# Designing a minibinder for a VRR-NUC domain

The target is a VRR-NUC domain-containing protein from the Parcubacteria group.

Target sequence: MPIPRIKTTKAIVPSEDNECMALANYLRLKGLRFSHIAQETPAGSYQFGVWKPAYKTLKRNKEMGVNQGVPDYIVMIERKGTEKAGPRNNILLFIEMKRELGGKVSTEQSEWINALNKVFGVVAVVCCGFEEAKNFIDAYVK

Starting binder: SRERLRRFGLDRADDEGIEAHARRIFEAFHADLGLDPDDEERPIRALARTYRRLFPDEIEEERRR

Modelled complex:
Amino acid sequence: MPIPRIKTTKAIVPSEDNECMALANYLRLKGLRFSHIAQETPAGSYQFGVWKPAYKTLKRNKEMGVNQGVPDYIVMIERKGTEKAGPRNNILLFIEMKRELGGKVSTEQSEWINALNKVFGVVAVVCCGFEEAKNFIDAYVK
Amino acid sequence: SRERLRRFGLDRADDEGIEAHARRIFEAFHADLGLDPDDEERPIRALARTYRRLFPDEIEEERRR
């Protein structure tokens, strides 16, 4: 009898938002300069159980040049120069966050990530879950 | 799927595995990042996983002998 399957609610893969919040906490803990790149237009809202699209906001964002596919996070790895060697270049990380399971990379995301990885000093990756992102960042901040 | 890779600018050779491609891209554009050699493997593996996720059909071809 599969009663638990309907009411039990366990074995839930963390949402992408939860993975992003964990990443943000880790980046703060490490003292890194970063931001989430909010590019979504609120698609709408529920009002009394009815979906209400946000058409005015969608139109305005399109006119302002909000485009799809930019990775979720930009992270700056700052490096100190020395008097002898002079300044050192920074490293710029882009991270697209996905759930551990079921996350999909869009064509627009693929195009952005491919382009970014051909910029010297830029590394752009897809991370499925916070632990993958932590492992990647640790290469730069350990 | 090879044509899709070219459209996205990966420039992967027909017989190049995804991990070899990720390493080549890292060496071409990221090698001067100042990482310890042991630490470079983490970004390279992350790039390889990334490329597999951009083009899932390529995983099937990579397993082919």
């Amino acid at each position: 009898m599969p009663i638990p399957r309907i009411k039990t609610t366990k074995a839930i893969v963390p949402s992408e938002d939860n993975e992003c919040m964990a990443l943000a906490n880790y980046l703060r803990l490490k003292g890194l300069r970063f931001s989430h790149i909010a590019q979504e237009t609120p698609a709408g809202s529920y009002q009394f159980g009815v979906w209400k699209p946000a058409y005015k906001t969608l139109k305005r964002n399109k006119e302002m040049g909000v485009n799809q596919g930019v990775p979720d996070y930009i992270v700056m790895i700052e490096r100190k120069g020395t008097e002898k060697a002079g300044p050192r270049n920074n490293i710029l990380l882009f991270i697209e966050m996905k759930r551990e399971l079921g996350g999909k990379v869009s064509t627009e995301q693929s195009e952005w990530i491919n382009a970014l990885n051909k910029v010297f000093g830029v590394v752009a990756v897809v991370c499925c879950g916070f632990e993958e992102a932590k492992n990647f960042i640790d290469a730069y901040v350990k | 799927s090879r044509e899709r890779l070219r459209r996205f600018g990966l420039d992967r050779a027909d017989d190049e595995g995804i991990e070899a491609h990720a390493r080549r891209i890292f060496e071409a554009f990221h090698a001067d990042l100042g990482l310890d050699p042991d630490d470079e493997e983490r970004p390279i593996r992350a790039l390889a996983r990334t490329y597999r996720r951009l083009f899932p059909d390529e995983i099937e071809e990579e397993r082919r002998r």

All structures and binding outcomes here are computed by a model, not measured.

## Binder helix 3 and the target strand

What do the swaps L47->I and R49->S in the binder's third helix do?

Prediction: The candidate scores below the starting design, which remains the parent sequence. I47 rests against target V123 as leucine did, but S49 loses arginine's salt bridge to target E132. Binder Y51 gains a hydrogen bond to target N114. The missing charge pair is a plausible cause, although the β-branched isoleucine may also suit the helix less well.

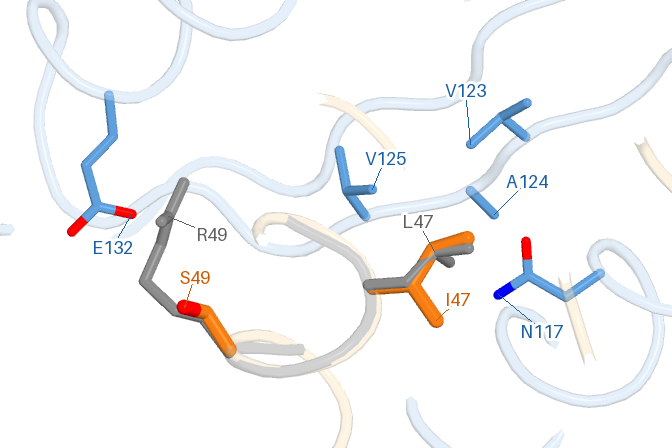
L47->I and R49->S near target V123 and E132, with old side chains gray, new ones orange and target residues blue. Dashes in these pictures mark polar contacts in a single prediction; only those that persist from model to model count as bonds in the text.

How does the binder respond to D32->N in a loop and R53->K in helix 3?

Prediction: Computed binding stays about level, and neither swap is kept. Binder position 32 only grazes the target either way. K53 still lies against target V126 and C128, but lacks arginine's hydrogen bond to the V126 backbone and its salt bridge to E132. The contacts do not explain why these losses cost so little.

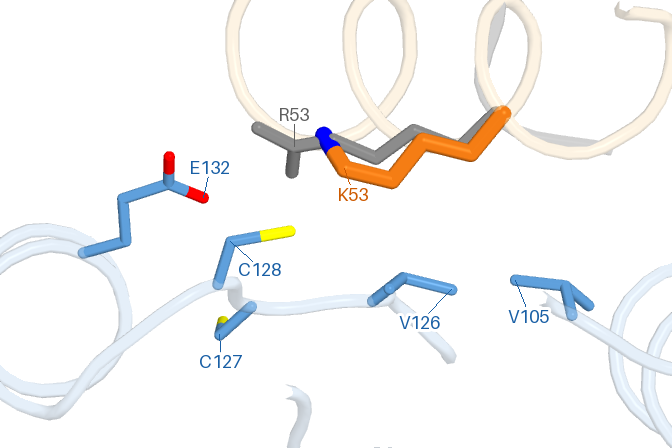
R53->K beside target V126, C128 and E132.

What follows from combining L47->N and T50->F in helix 3?

Prediction: The modelled interaction gets much weaker, so both swaps are dropped. The candidate has no reliable placement on the target. In the parent sequence, L47 covers target V123, while T50 fits against target V125 and V126 and hydrogen-bonds to the V126 backbone. A polar amide on this nonpolar surface, a bulky ring in threonine's place, or both could be responsible.

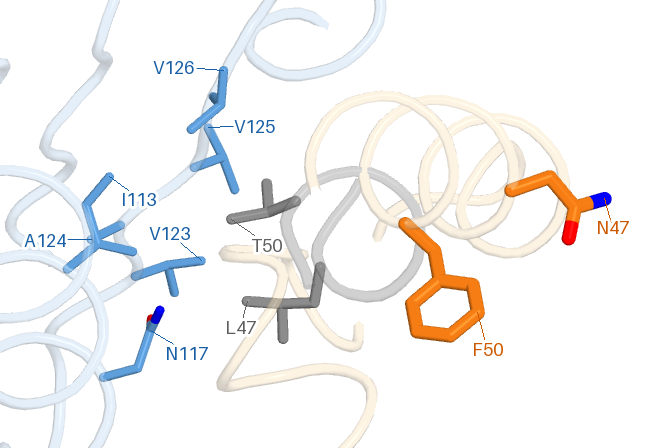
L47->N and T50->F, laid onto the parent's pose near target V123, V125 and V126.

What about T50->W by itself?

Prediction: Computed binding goes down sharply, and T50 stays. Again the bound arrangement is uncertain, but this time a single swap is responsible. Tryptophan removes the hydroxyl that bonds to the target's V126 backbone and is probably too large for the space between helix and strand.

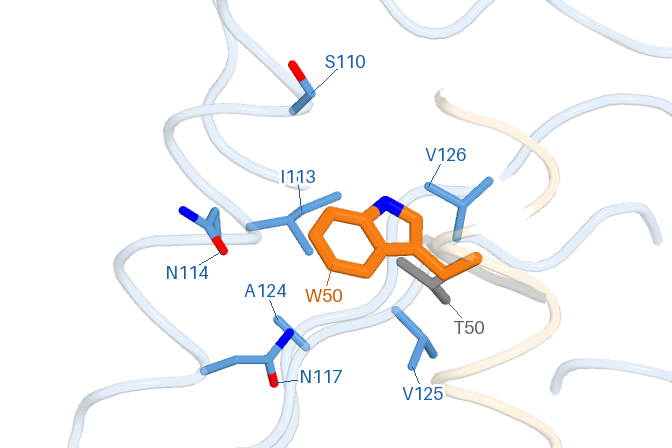
T50->W near target I113, V125 and V126.

How do D11->E in the first loop and R49->Q in helix 3 fare?

Prediction: The pair is predicted to destabilize the complex and is discarded. The parent sequence has salt bridges from D11 to target K118 and from R49 to target E132. Glutamate keeps its charge but reaches farther, while glutamine is neutral. Either could disturb the pairing, though the candidate's structure is too uncertain to tell.

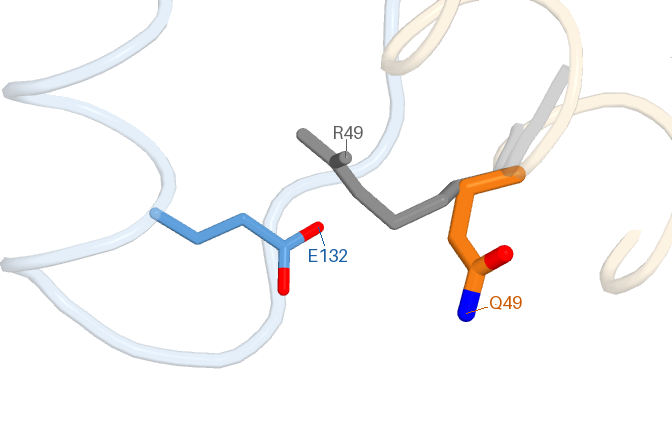
R49->Q with target E132.

What happens when helix 3 receives R49->E and L54->E?

Prediction: This candidate scores far below the parent sequence and is set aside. No dependable bound structure emerges, so the explanation rests on the old contacts. E49 would face the like charge of target E132, and E54 would put a carboxylate where leucine meets target V105, S110 and I113. Both repulsion and the cost of burying a charge may contribute.

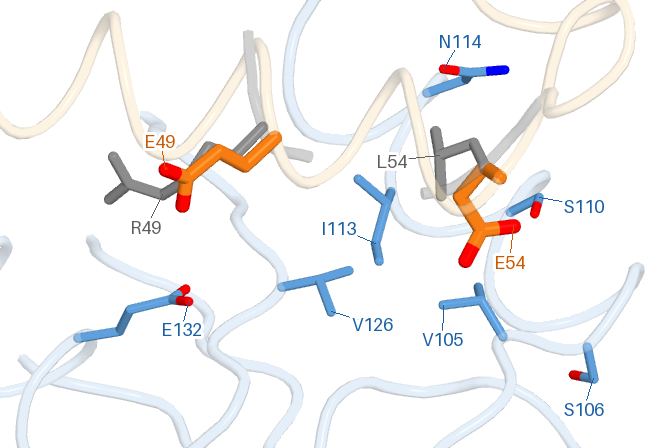
R49->E and L54->E, overlaid on the parent's pose near target V105, S110, I113 and E132.

## Binder helix 2 and the following loop

What is the effect of F29->Q at the end of helix 2?

Prediction: The modelled interaction gets stronger, and Q29 enters the parent sequence. Phenylalanine lay against target K118 and F120. Glutamine keeps the K118 contact and the main-chain hydrogen bond with target G121, while adding hydrogen bonds to the backbone of target N117 and F120. Binder Y51 also bonds to target N114. The exposed backbone where this target helix turns into a loop seems to suit an amide better than a ring.

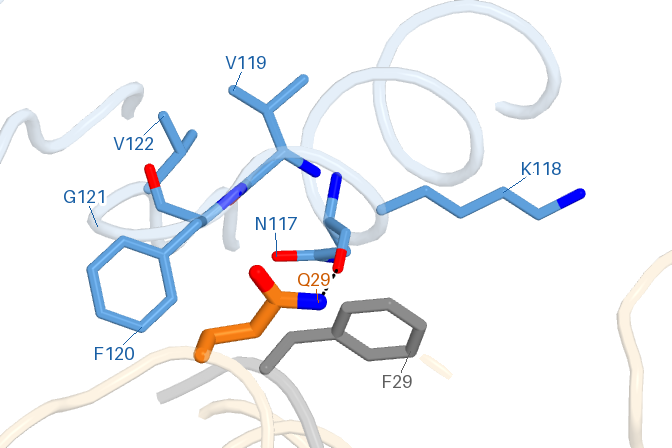
F29->Q beside target N117, K118, F120 and G121.

Where do Q29->E and the loop swap L35->F lead?

Prediction: The candidate scores about the same, so the parent sequence stands. E29 shifts its hydrogen bonds to the backbone of target G121 and V122 and leans on V122 and V123. F35 settles among target I77, R79, I91 and Y140, whereas leucine made only glancing contact. A gain at one position could be masking a loss at the other.

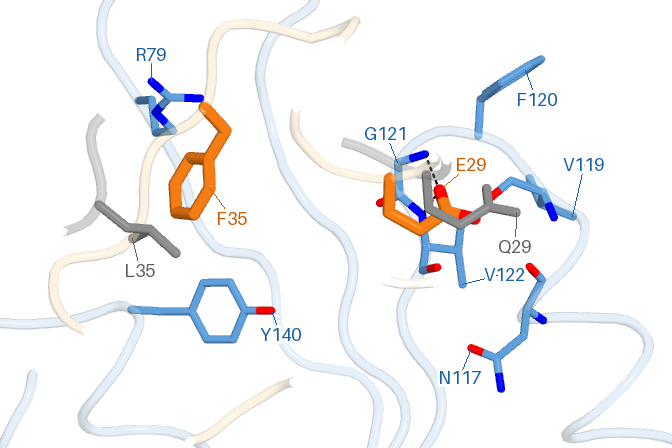
Q29->E and L35->F with target R79, G121, V122 and Y140.

Does L33->I, in the same loop, change anything?

Prediction: Computed binding is essentially unchanged, and the swap is not adopted. Both residues touch target I91 and hydrogen-bond through their backbone to target R79. Isoleucine adds a backbone bond to target R88 and contact with Y140, showing that extra contacts need not bring a predicted gain.

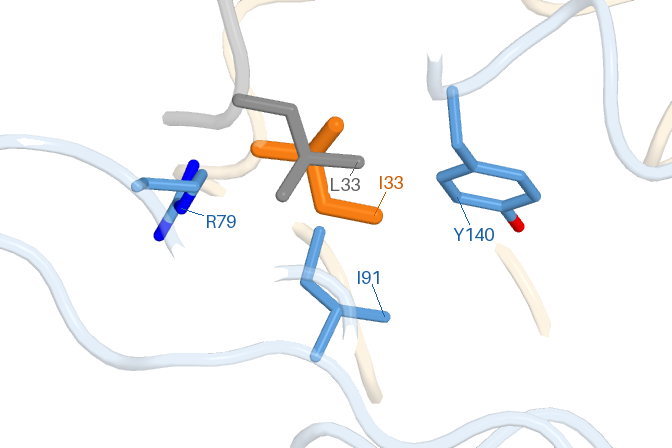
L33->I among target R79, I91 and Y140.

## Along binder helix 3

What do A46->D and T50->A do in the middle of helix 3?

Prediction: They are predicted to destabilize the complex greatly, and neither is retained. D46 still touches target F136, but now sets a charge against an aromatic ring. A50 keeps target V125 while losing both the packing and the hydrogen bond at V126. Binder R42 also loses touch with target N135. Either swap could account for much of the drop.

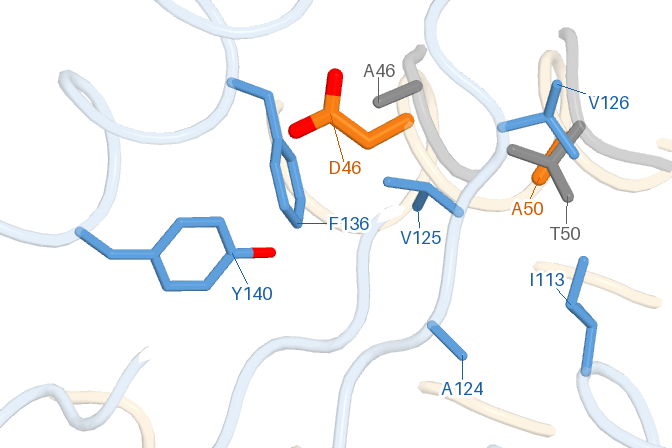
A46->D and T50->A near target V125, V126 and F136.

How does L54->E fare alone?

Prediction: Computed binding goes down, so leucine stays. In the current parent sequence, L54 touches target V105 and S110, whereas glutamate reaches only S110. Losing the valine contact suggests that this end of the helix needs a nonpolar side chain.

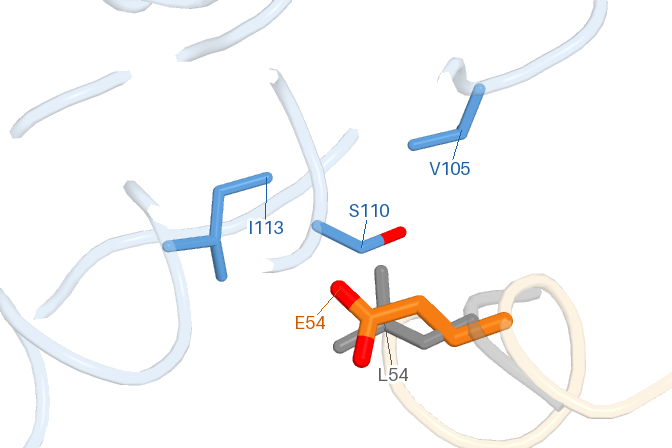
L54->E beside target V105, S110 and I113.

What comes of R42->M, early in helix 3?

Prediction: The modelled interaction holds roughly steady, and R42 is retained. Methionine lies along target N135 and A139 just as arginine does, and binder D39 picks up contact with target K142. A long side chain apparently serves here with or without a charge.

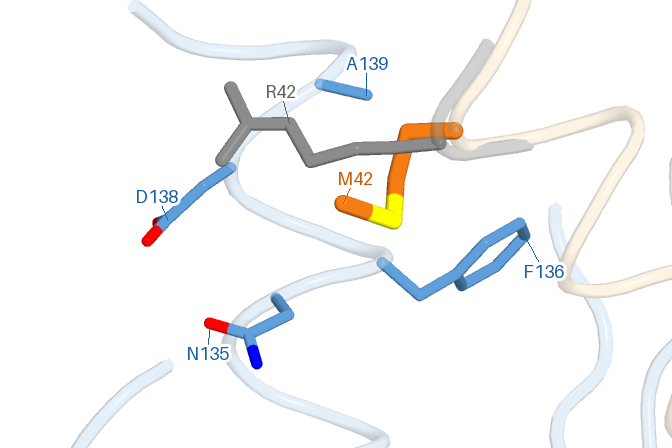
R42->M alongside target N135 and A139.

What is the result of F26->L in helix 2 with P43->V in helix 3?

Prediction: The candidate scores above the parent sequence and replaces it. Binder position 26 only skims the target before and after. V43 keeps proline's contact with target Y140 but not A139. Farther away, binder L10 and D11 engage target K118 and the L54 backbone bonds to target S110, while binder R7 and F8 lose contacts around target E111. Replacing proline may let the helix settle differently, and L26 may alter the binder's core, but neither effect is isolated.

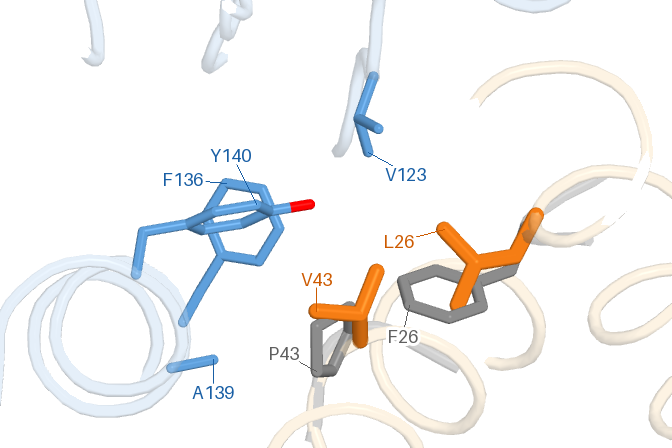
F26->L and P43->V near target V123, F136, A139 and Y140.

What if the loop swap L33->I is paired with L54->I in helix 3?

Prediction: Computed binding goes up, and both swaps carry forward. I33 trades a backbone hydrogen bond to target R79 for packing against I91. I54 still touches target S110, but loses the backbone bond to it and the contact with I113. In binder helix 1, R4 and F8 gain contacts with target S110 and R7 forms a salt bridge to E111, while binder L10 and D11 release target K118. The benefit may come from this reseating. L33->I was neutral in an earlier parent, which points tentatively to I54 or the combination.

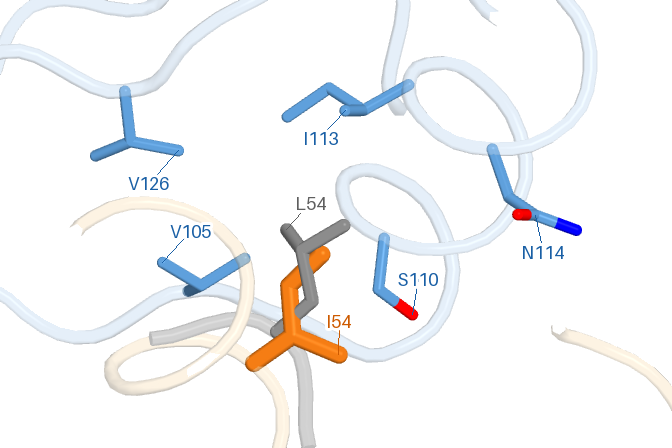
L54->I near target V105, S110 and I113.

## Binder helix 2 and its neighbours

How does the charge reversal E27->R in helix 2 play out?

Prediction: The candidate scores level with the parent sequence and is not taken up. Neither side chain makes lasting contact with the target, which probably explains the indifference to charge.

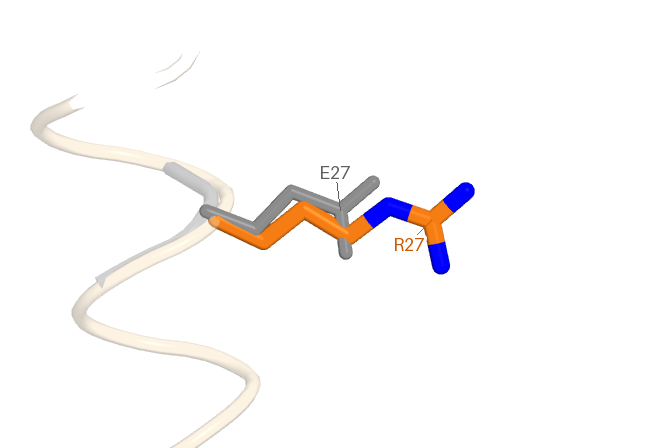
E27->R, with no target residue near enough to be drawn.

What do Q29->N in helix 2 and D32->H in the adjoining loop do together?

Prediction: They are predicted to stabilize the complex, and both join the parent sequence. The shorter amide of N29 bonds to the backbone of target N117, V119 and V122, where glutamine reached N117 and F120. The main-chain bond with target G121 persists. Binder N29 and H30 now rest on target F120, and the A31 backbone bonds to target Y140, although H30 and I33 give up earlier contacts. Since position 32 stays clear of the target, asparagine is the likelier contributor, but histidine could act by reshaping the loop.

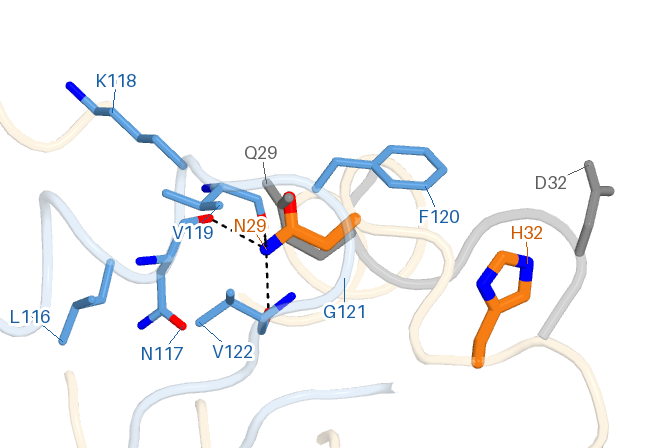
Q29->N and D32->H with target N117, V119, F120, G121 and V122.

What does L47->F do in helix 3?

Prediction: The modelled interaction gets weaker, and L47 remains. Leucine spans target V123 and V125, while phenylalanine keeps V123 and exchanges V125 for N117. Binder Y51 loses its hydrogen bonds to target N114 and N117, and binder R53 no longer packs against target V126. The larger ring appears to crowd its neighbours out of position.

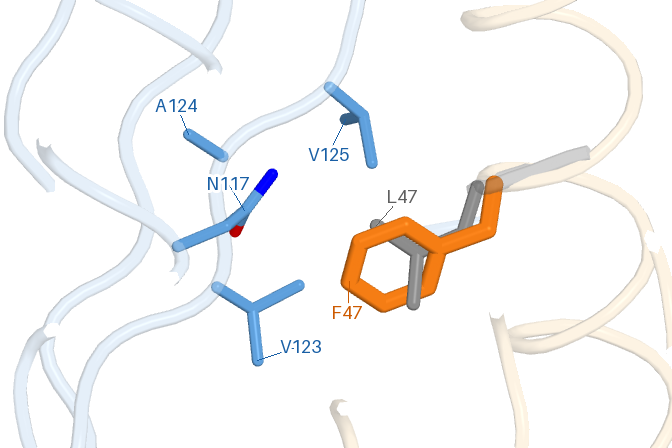
L47->F beside target N117, V123 and V125.

How do R7->Y in helix 1 and L35->G in the loop after helix 2 compare with the parent sequence?

Prediction: The candidate scores below it, and neither swap is kept. Tyrosine gives up the salt bridge to target E111 and merely brushes N114, while glycine has no side chain to cover target Y140. Contacts from binder R4, F8 and N29 also disappear. The lost charge pair, the lost packing or a floppier loop could each play a part.

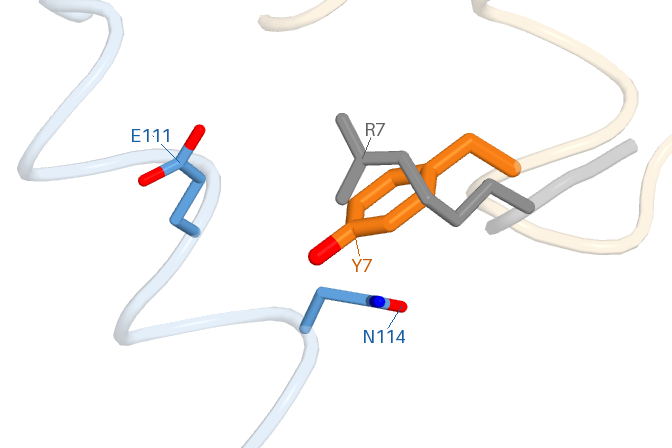
R7->Y near target E111 and N114.

## The whole interface

The best design carries F26->L, F29->N (by way of Q29), D32->H, L33->I, P43->V and L54->I. It scores far above the starting binder, and its interface is predicted with confidence.

Final binder: SRERLRRFGLDRADDEGIEAHARRILEANHAHIGLDPDDEERVIRALARTYRRIFPDEIEEERRR

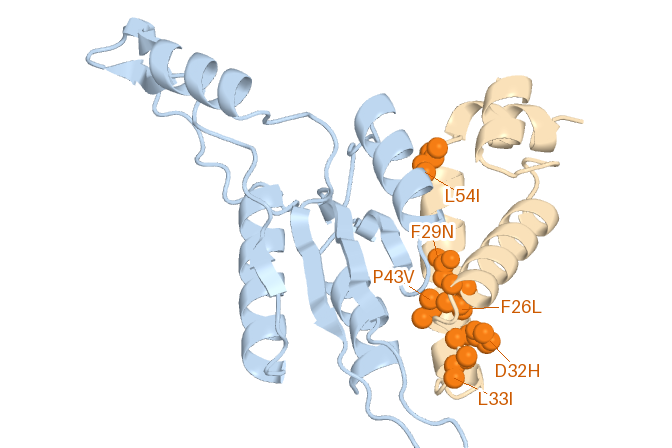
The final complex, with the target pale blue, the binder pale orange and side chains that differ from the start shown as orange spheres.

The predictions favor a helix laid closely along target V123 to C128, with modestly sized side chains at its centre. Binder T50 supplies both packing and a hydrogen bond to the target backbone, and every candidate that replaces it scores far lower. Beside it, the favored pattern is leucine at 47, alanine at 46 against target F136, and an aliphatic residue at 54. V43 fits against target F136 and Y140, though its benefit is seen only in a paired swap.

At binder position 29, the predictions prefer a neutral amide that can bond to the target backbone from N117 to V122. Around the edges, they support keeping binder R7 and R49 opposite target E111 and E132, and a hydrophobic residue at 35 against target Y140, again on evidence from paired swaps. Binder positions 27, 32 and 42 appear tolerant of the changes tried.

The changes to avoid, by these predictions, are aromatic bulk at binder positions 47 and 50, negative charge at 54 and probably 46, and loss of the threonine that ties helix 3 to the target strand.